An arginine at the end of a helix is the most distinctive feature of this site. Its long, positively charged side chain lies where both helices of the binder can reach it, and nonpolar and aromatic surface lies close by. The target is the bacterial NADPH-dependent 7-cyano-7-deazaguanine reductase, an enzyme of queuosine biosynthesis. Structures and outcomes alike were computed, not measured, so experiments could disagree with them.

Target sequence: MADPKILETFPNPAPQRDYVIEHTHHEFTSLCPITGHPDFAHITVRYVADKICVELKSLKLYFHAFRNEGIFFEAVTNKICDDLGTVLKPRQLTIIADWKARGGFTSVITAEWKPAARKGRSAR

Starting binder, 64 residues: QEHFLSREKVQLNVQVLRDSIAALQARIASGMASGEEEAMLRRWLAGDQADLRAYEADLRSFDQ

Structure prediction before any mutation:
Amino acid sequence: MADPKILETFPNPAPQRDYVIEHTHHEFTSLCPITGHPDFAHITVRYVADKICVELKSLKLYFHAFRNEGIFFEAVTNKICDDLGTVLKPRQLTIIADWKARGGFTSVITAEWKPAARKGRSAR
Amino acid sequence: QEHFLSREKVQLNVQVLRDSIAALQARIASGMASGEEEAMLRRWLAGDQADLRAYEADLRSFDQ
């Protein structure tokens, strides 16, 4: 399973500005958990950094760690979102996984990261 | 010698690449990939092998 410890970071060079960073990785592959066939995707990481940004070579290796995983599209997309959200604690984060067509479907899974809610906090 | 990554992190990266290479090789050997997919997997494999050589050199530098 991909380990978020692979991810490296560097200081946000412009923390005073809410600028959008968008990285698309074109070499993502994992395995279908049902058939064992390879699945392929373009993964887009879109975020507004707070204190830190993700270093790209480490992000590539983090994605490579999924290549031997039998995992559903929805699970992959949400795990990437959770891992990057936890590591970066960004102002905004969206993961868009655009899965190559298989069985007559194309699939686009979008996950938005939200900070963990405080335990017991009333949403009023 | 100055290292940007710790020995432990370089070891982690080496293991990730070894596992990725093994996965790509198994996928190619299975014959399940289409001809176009196999060609793509072979290009990715070559890239991973180059990256692995670089991290293995880094790992050896901790012993010098």
């Amino acid at each position: 399973m991909a380990d978020p410890k692979i991810l490296e970071t560097f200081p946000n060079p412009a923390p005073q500005r809410d600028y959008v960073i968008e990285h698309t990785h074109h070499e993502f592959t994992s395995l279908c958990p049902i058939t064992g066939h390879p699945d392929f995707a373009h993964i887009t990481v879109r975020y507004v950094a707070d204190k830190i940004c993700v270093e790209l070579k480490s992000l590539k290796l983090y994605f490579h760690a999924f290549r031997n995983e039998g995992i559903f599209f929805e699970a992959v997309t949400n795990k990437i979102c959770d891992d990057l959200g936890t590591v970066l604690k960004p102002r905004q984060l969206t993961i868009i996984a655009d899965w190559k067509a298989r069985g007559g479907f194309t699939s686009v899974i979008t996950a938005e990261w939200k900070p963990a809610a405080r335990k017991g906090r009333s949403a009023r | 010698q100055e290292h940007f990554l710790s020995r432990e992190k370089v070891q982690l990266n080496v293991q990730v690449l070894r596992d990725s290479i093994a996965a790509l090789q198994a996928r190619i050997a299975s014959g399940m990939a289409s001809g176009e997919e196999e060609a793509m997997l072979r290009r990715w494999l070559a890239g991973d092998q180059a990256d692995l050589r670089a991290y293995e050199a880094d790992l050896r530098s901790f012993d010098q």

The arginine is target Arg67. In the starting design, binder helix 1 met it with Ser20, Ala23 and Leu24, and helix 2 with Asp48. Elsewhere, helix 1 lay along target Lys5, Ile6, Glu8, Leu61 and Ala65, while helix 2 covered target Phe40 with Glu37, Met40 and Trp44. Each trial below was made on the current lead, the best design up to that point.

### Trial 1: K9R + A22G

With K9R and A22G made together, computed binding went up, and the pair became the current lead. Binder residue 9, on helix 1, faced target Glu8. Lysine had formed a salt bridge there; arginine kept it and added side-chain hydrogen bonds to the backbone of target Lys5 and Ile6. Residue 22 had no steady target contact before or after. Arginine's larger polar group probably helped, but the two replacements were not separated.

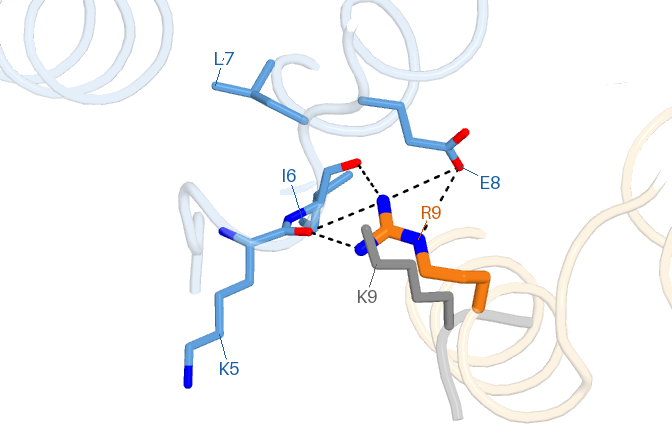
K9R, with the old side chain in gray, the new one in orange and target residues Lys5, Ile6, Leu7 and Glu8 in blue. These views use one predicted model apiece and draw its polar contacts as dashes; only those that persist from model to model count as bonds in the text.

### Trial 2: A23S + E37P

A23S and E37P together were expected to reduce affinity by a large margin, and the current lead stayed. Ala23 had sat against target Arg67 and Glu37, on helix 2, against target Phe40. The model gave no reliable placement for the changed design, so its new contacts cannot be read. Proline tends to disrupt helices, which may be the reason, though the pair leaves the blame unassigned.

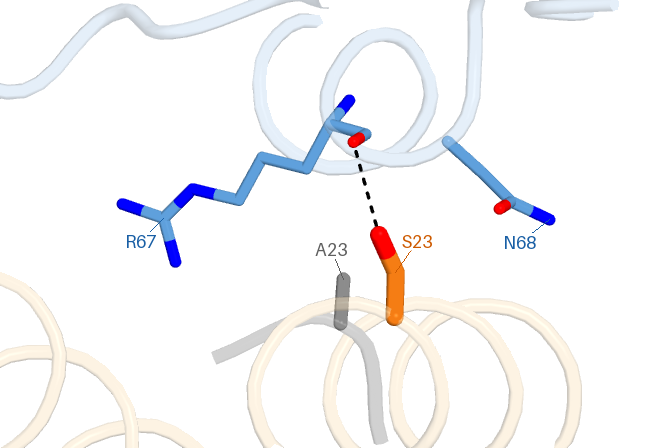
A23S beside target residues Arg67 and Asn68.

### Trial 3: V16A

The replacement V16A ranked far lower than the current lead, which was kept. Val16, in helix 1, had packed against target Ile6, Leu61 and Ala65, a nonpolar patch. Alanine is smaller and probably filled that patch poorly. No trustworthy pose came back to show what remained.

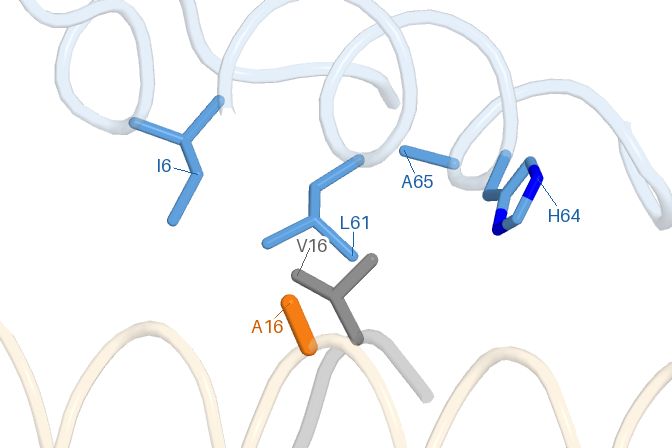
V16A near target residues Ile6, Leu61, His64 and Ala65.

### Trial 4: D48T

For D48T the predicted effect was strongly negative, so the current lead was unchanged. Asp48, on helix 2, had made a salt bridge with target Arg67. Threonine is polar but uncharged and cannot replace that pairing, which likely accounts for much of the loss. The new arrangement was too uncertain to describe.

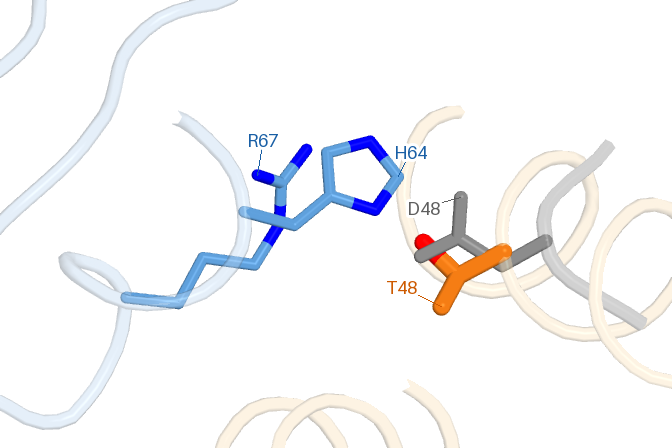
D48T facing target residues His64 and Arg67.

### Trial 5: N13Y

N13Y came out with higher predicted affinity and was carried forward as the current lead. Asn13, on helix 1, had touched only target Leu61. Tyrosine packed on both Ile6 and Leu61 of the target, and its side chain hydrogen-bonded to the backbone of Ile6. A large aromatic ring with a polar hydroxyl plausibly suits this mix of nonpolar surface and exposed backbone. Binder Glu37 also showed a salt bridge with target Lys100.

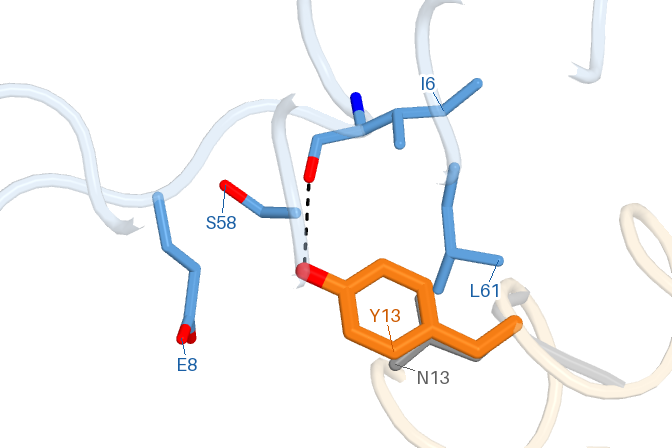
N13Y with target residues Ile6, Glu8, Ser58 and Leu61.

### Trial 6: L24M

L24M was expected to reduce affinity, and the current lead stayed in place. Leu24, on helix 1, had rested on target Arg67. Methionine kept that contact and also reached target Thr29, so the contact list alone does not explain the drop. Methionine's longer, more flexible chain may simply have fitted less well.

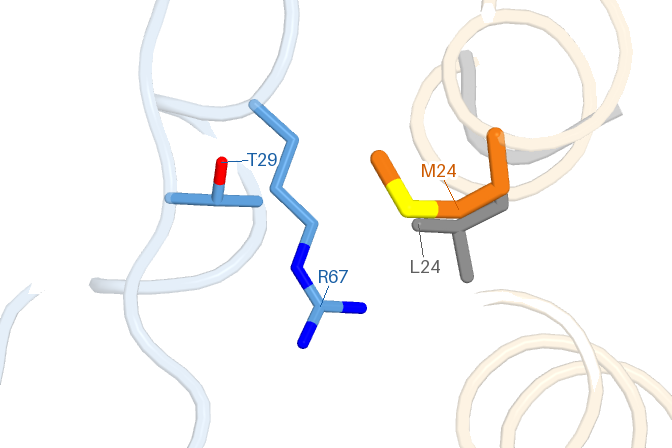
L24M next to target residues Thr29 and Arg67.

### Trial 7: V16L

The replacement V16L sent computed binding down sharply, leaving the current lead as it was. Val16 had packed on target Ile6 and Leu61; leucine held on to Ile6 but lost Leu61. With alanine also far worse here, the site appears to accept only a narrow range of sizes.

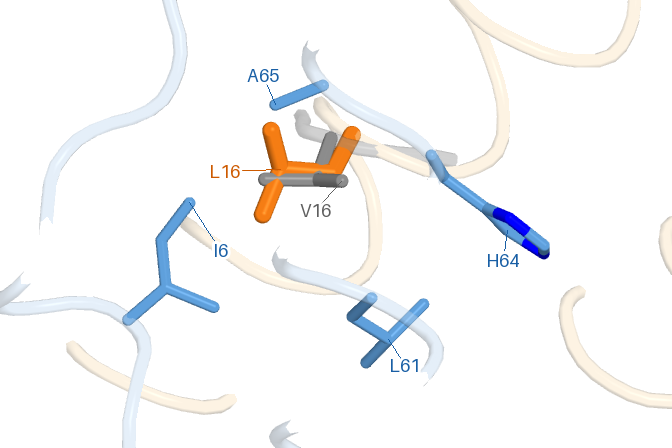
V16L among target residues Ile6, Leu61, His64 and Ala65.

### Trial 8: L24D

L24D ranked much lower, and the current lead was retained. On paper, aspartate brings a negative charge towards target Arg67, which Leu24 had touched only by packing. The prediction gave no dependable pose, so whether a salt bridge formed is unknown. Losing a nonpolar side chain probably cost more than the charge could return.

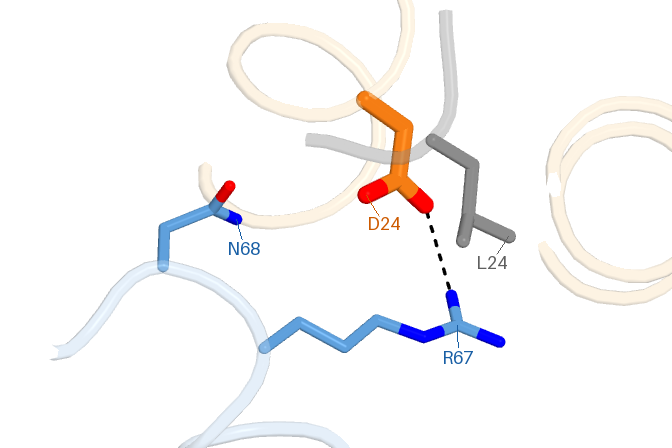
L24D by target residues Arg67 and Asn68.

### Trial 9: L17E + A23R

Predicted affinity was lower with L17E and A23R combined, so neither was kept. Leu17 had packed on target Leu61, and glutamate hardly touched it. Residue 23 gave up target Arg67, packed on target Asn68 and formed a salt bridge with target Glu69. The whole binder shifted: Phe4 and Leu5 gained contacts at target Glu8, and Phe4 also met target Glu55, while Leu12 lost Ile6, Leu24 lost Arg67 and Arg27 lost its hydrogen bond to Thr29. A charged side chain is a poor match for Leu61, but the pair cannot be untangled.

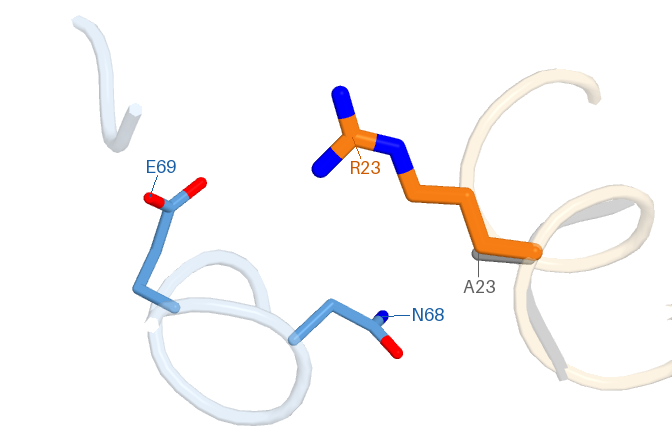
A23R with target residues Asn68 and Glu69, the old binder laid onto the new pose.

### Trial 10: L5T

With L5T, computed binding was essentially unchanged, and the current lead stayed. Leu5, in the loop before helix 1, had only grazed target Glu8, and threonine made no steady contact at all. So little was at stake here that a flat result is unsurprising.

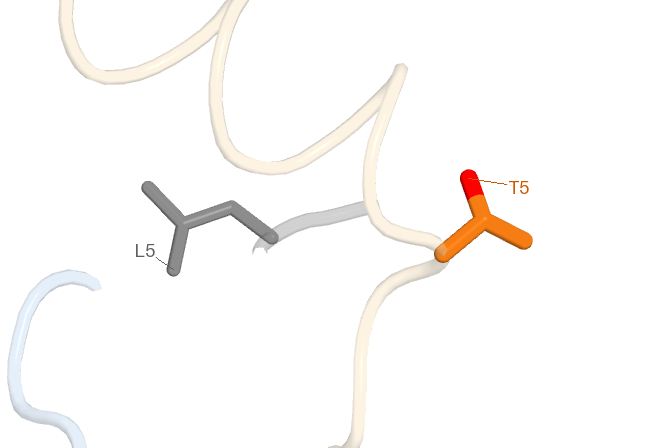
L5T, the old binder laid onto the new pose, with no target residue close enough to be drawn.

### Trial 11: M40K

M40K ranked lower than the current lead and was dropped. Met40, on helix 2, had packed against the ring of target Phe40. Lysine lost that contact and placed its positive charge near target Lys100, also positive. Repulsion between the two is a likely contributor.

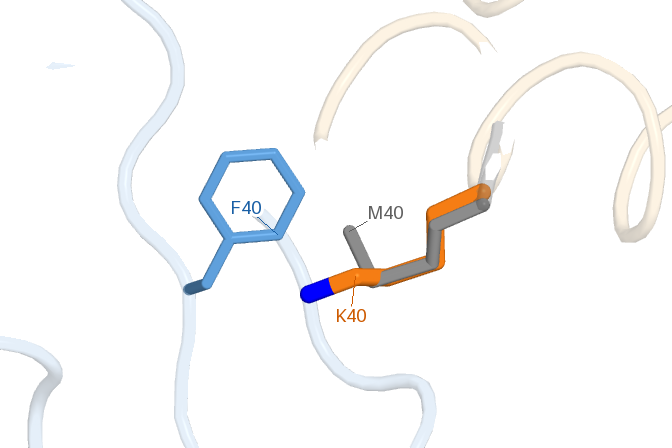
M40K beside target residue Phe40.

### Trial 12: S20D

The predicted effect of S20D was negative, and the current lead was kept. Ser20, on helix 1, had hydrogen-bonded to target Arg67. Aspartate formed a salt bridge with it and a hydrogen bond to target Asn68, seemingly an improvement. Elsewhere, Leu5 gained Glu8, Arg27 hydrogen-bonded to Asn68 and Glu37 packed on Pro38, but Arg9 lost its bond to the Ile6 backbone and its packing on Glu8, and Leu12 came off Ile6. The stronger local pairing perhaps did not repay those losses.

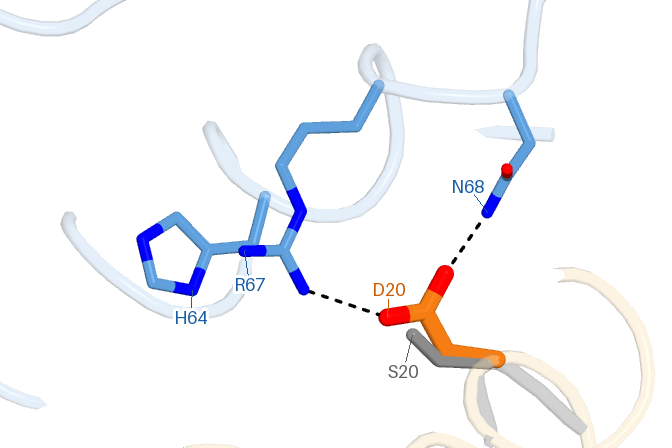
S20D near target residues His64, Arg67 and Asn68, the old binder laid onto the new pose.

### Trial 13: L5I + L17F

L5I and L17F together were expected to reduce affinity severely, and the current lead did not change. Isoleucine at residue 5 made no steady contact, where leucine had made only a faint one. Phenylalanine at residue 17 kept target Leu61 and added His64, yet binder Tyr55 lost its own packing on Leu61. The bulkier ring may have crowded Tyr55 out, although the pair was never split.

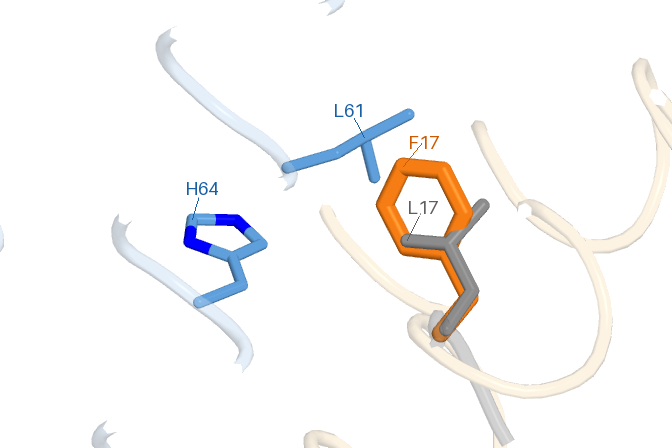
L17F with target residues Leu61 and His64.

### Trial 14: Y13H

Y13H ranked far lower, and tyrosine stayed in the current lead. Histidine kept every contact Tyr13 had made, including the hydrogen bond to the Ile6 backbone, and added one to target Glu8. Around it, Leu5 gained Glu8 and Tyr55 gained Lys57, while Arg9 lost its bond to the Ile6 backbone, Leu12 lost Ile6 and Ala23 lost Arg67. Those losses point the right way, but the contacts do not explain so large a fall.

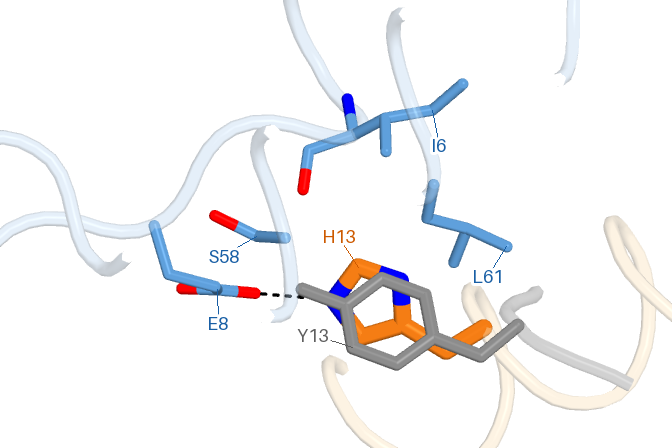
Y13H with target residues Ile6, Glu8, Ser58 and Leu61.

### Trial 15: Y13V + L24Q

For Y13V and L24Q in combination, computed binding dropped heavily; the current lead held. Tyr13 had packed on target Ile6 and Leu61 and bonded to the Ile6 backbone, and Leu24 had packed on Arg67. Valine has no polar group to make that hydrogen bond, one possible reason. No credible pose was returned, and the two effects cannot be separated.

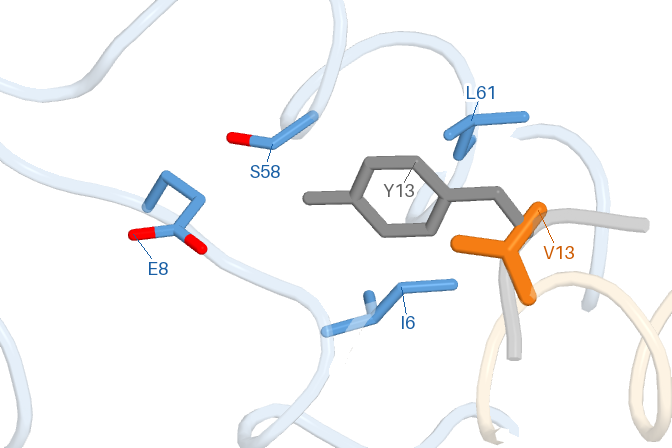
Y13V by target residues Ile6, Glu8, Ser58 and Leu61.

### Trial 16: R27M

R27M was expected to enhance affinity, and it became part of the current lead. Arg27, on helix 1, had packed on target Thr29, Leu31 and Pro38 and hydrogen-bonded to Thr29 and to the backbone of Arg67. Methionine gave up both hydrogen bonds but kept all the packing, and the backbone of binder Met32 gained a hydrogen bond to target His37. An uncharged, flexible side chain probably suits the nonpolar Leu31 and Pro38 better.

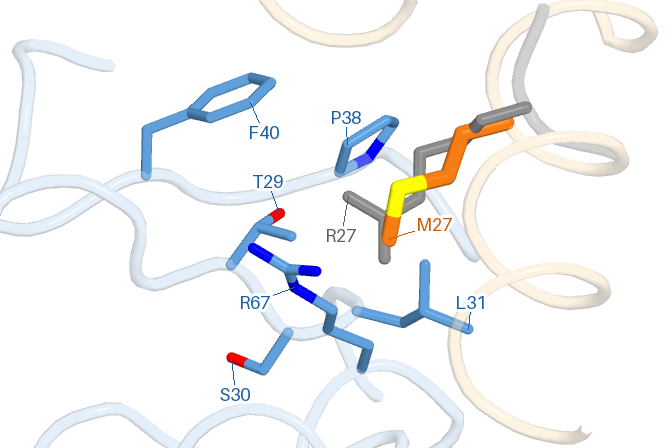
R27M among target residues Thr29, Ser30, Leu31, Pro38, Phe40 and Arg67.

### Trial 17: D19M + Y55E

D19M and Y55E together left predicted affinity about level, so the current lead was not replaced. Asp19 had offered only a backbone hydrogen bond to target Asn68; methionine packed on Ala65 and Asn68 instead. At residue 55, on helix 2, glutamate exchanged packing on Leu61 for a salt bridge with target Lys57. Tyr13 also gained Ser58. Gains and losses may have cancelled, within or between the two replacements.

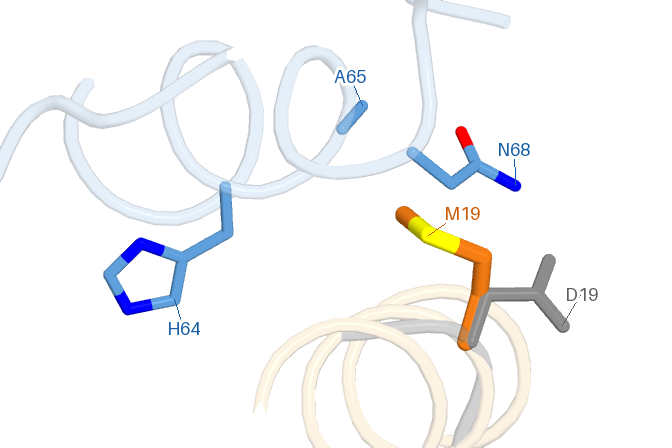
D19M near target residues His64, Ala65 and Asn68.

### Trial 18: L24H

L24H lowered computed binding, and leucine remained. Histidine still packed on target Arg67 and added hydrogen bonds to Thr29 and Arg67, while Ser20 gained His64. Against that, Met27 lost Thr29, and Met32 lost both its backbone hydrogen bond to His37 and its packing on Pro38. The new polar contacts perhaps failed to offset this loosening nearby.

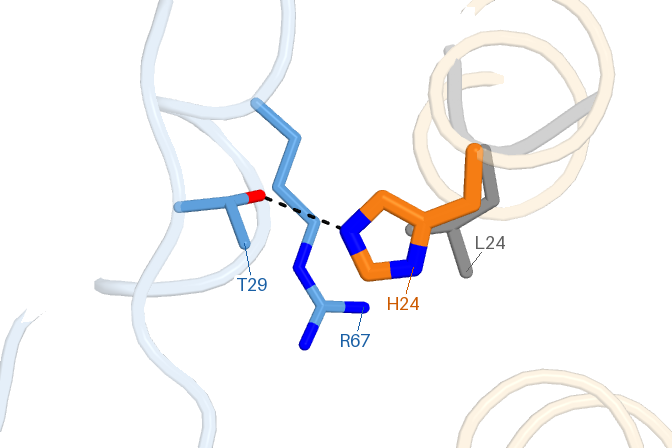
L24H with target residues Thr29 and Arg67.

### The overall best

The best design was the lead from trial 16, carrying K9R + A22G + N13Y + R27M. Its predicted affinity was far higher than that of the starting design, and its modelled interface was confident.

Final binder: QEHFLSRERVQLYVQVLRDSIGALQAMIASGMASGEEEAMLRRWLAGDQADLRAYEADLRSFDQ

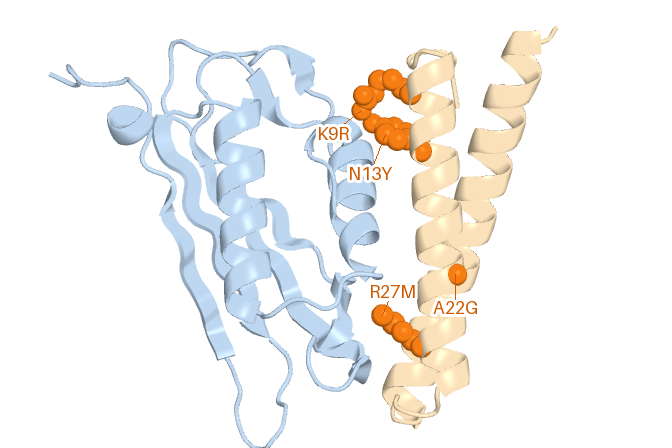
The whole final complex, with the target in pale blue, the binder in pale orange and the side chains that differ from the start as orange spheres.

### What this target wants from a binder

The predictions favored a nonpolar helix 1 against target Ile6, Leu61 and Ala65. Residue 16 needed valine, since both smaller and larger side chains fell far behind. Residue 13 favored tyrosine over asparagine and histidine; valine also failed, but only alongside another replacement. Leucine at 17 looked best kept, though both alternatives were tested in pairs. Arginine at 9 suited Glu8 and the nearby backbone, with its share of the gain unproven.

Around Arg67, the predictions favored aspartate at 48 and serine at 20. More charge was not automatically better: aspartate at 20 lowered the ranking despite its salt bridge. Leucine at 24 outranked methionine, histidine and aspartate, and glutamine did poorly in a pair, so new polar contacts there were no substitute for it.

Near Leu31, Pro38 and Phe40, methionine was favored at 27 and 40. A lysine at 40 should be avoided, with Lys100 so close, whereas Glu37 can pair with that lysine. Proline within helix 2 is a risk, though it was tried only in a pair. Residue 5 tolerated threonine and seems to matter little, and residues 19 and 55 may have some freedom, since changing both together left the prediction level.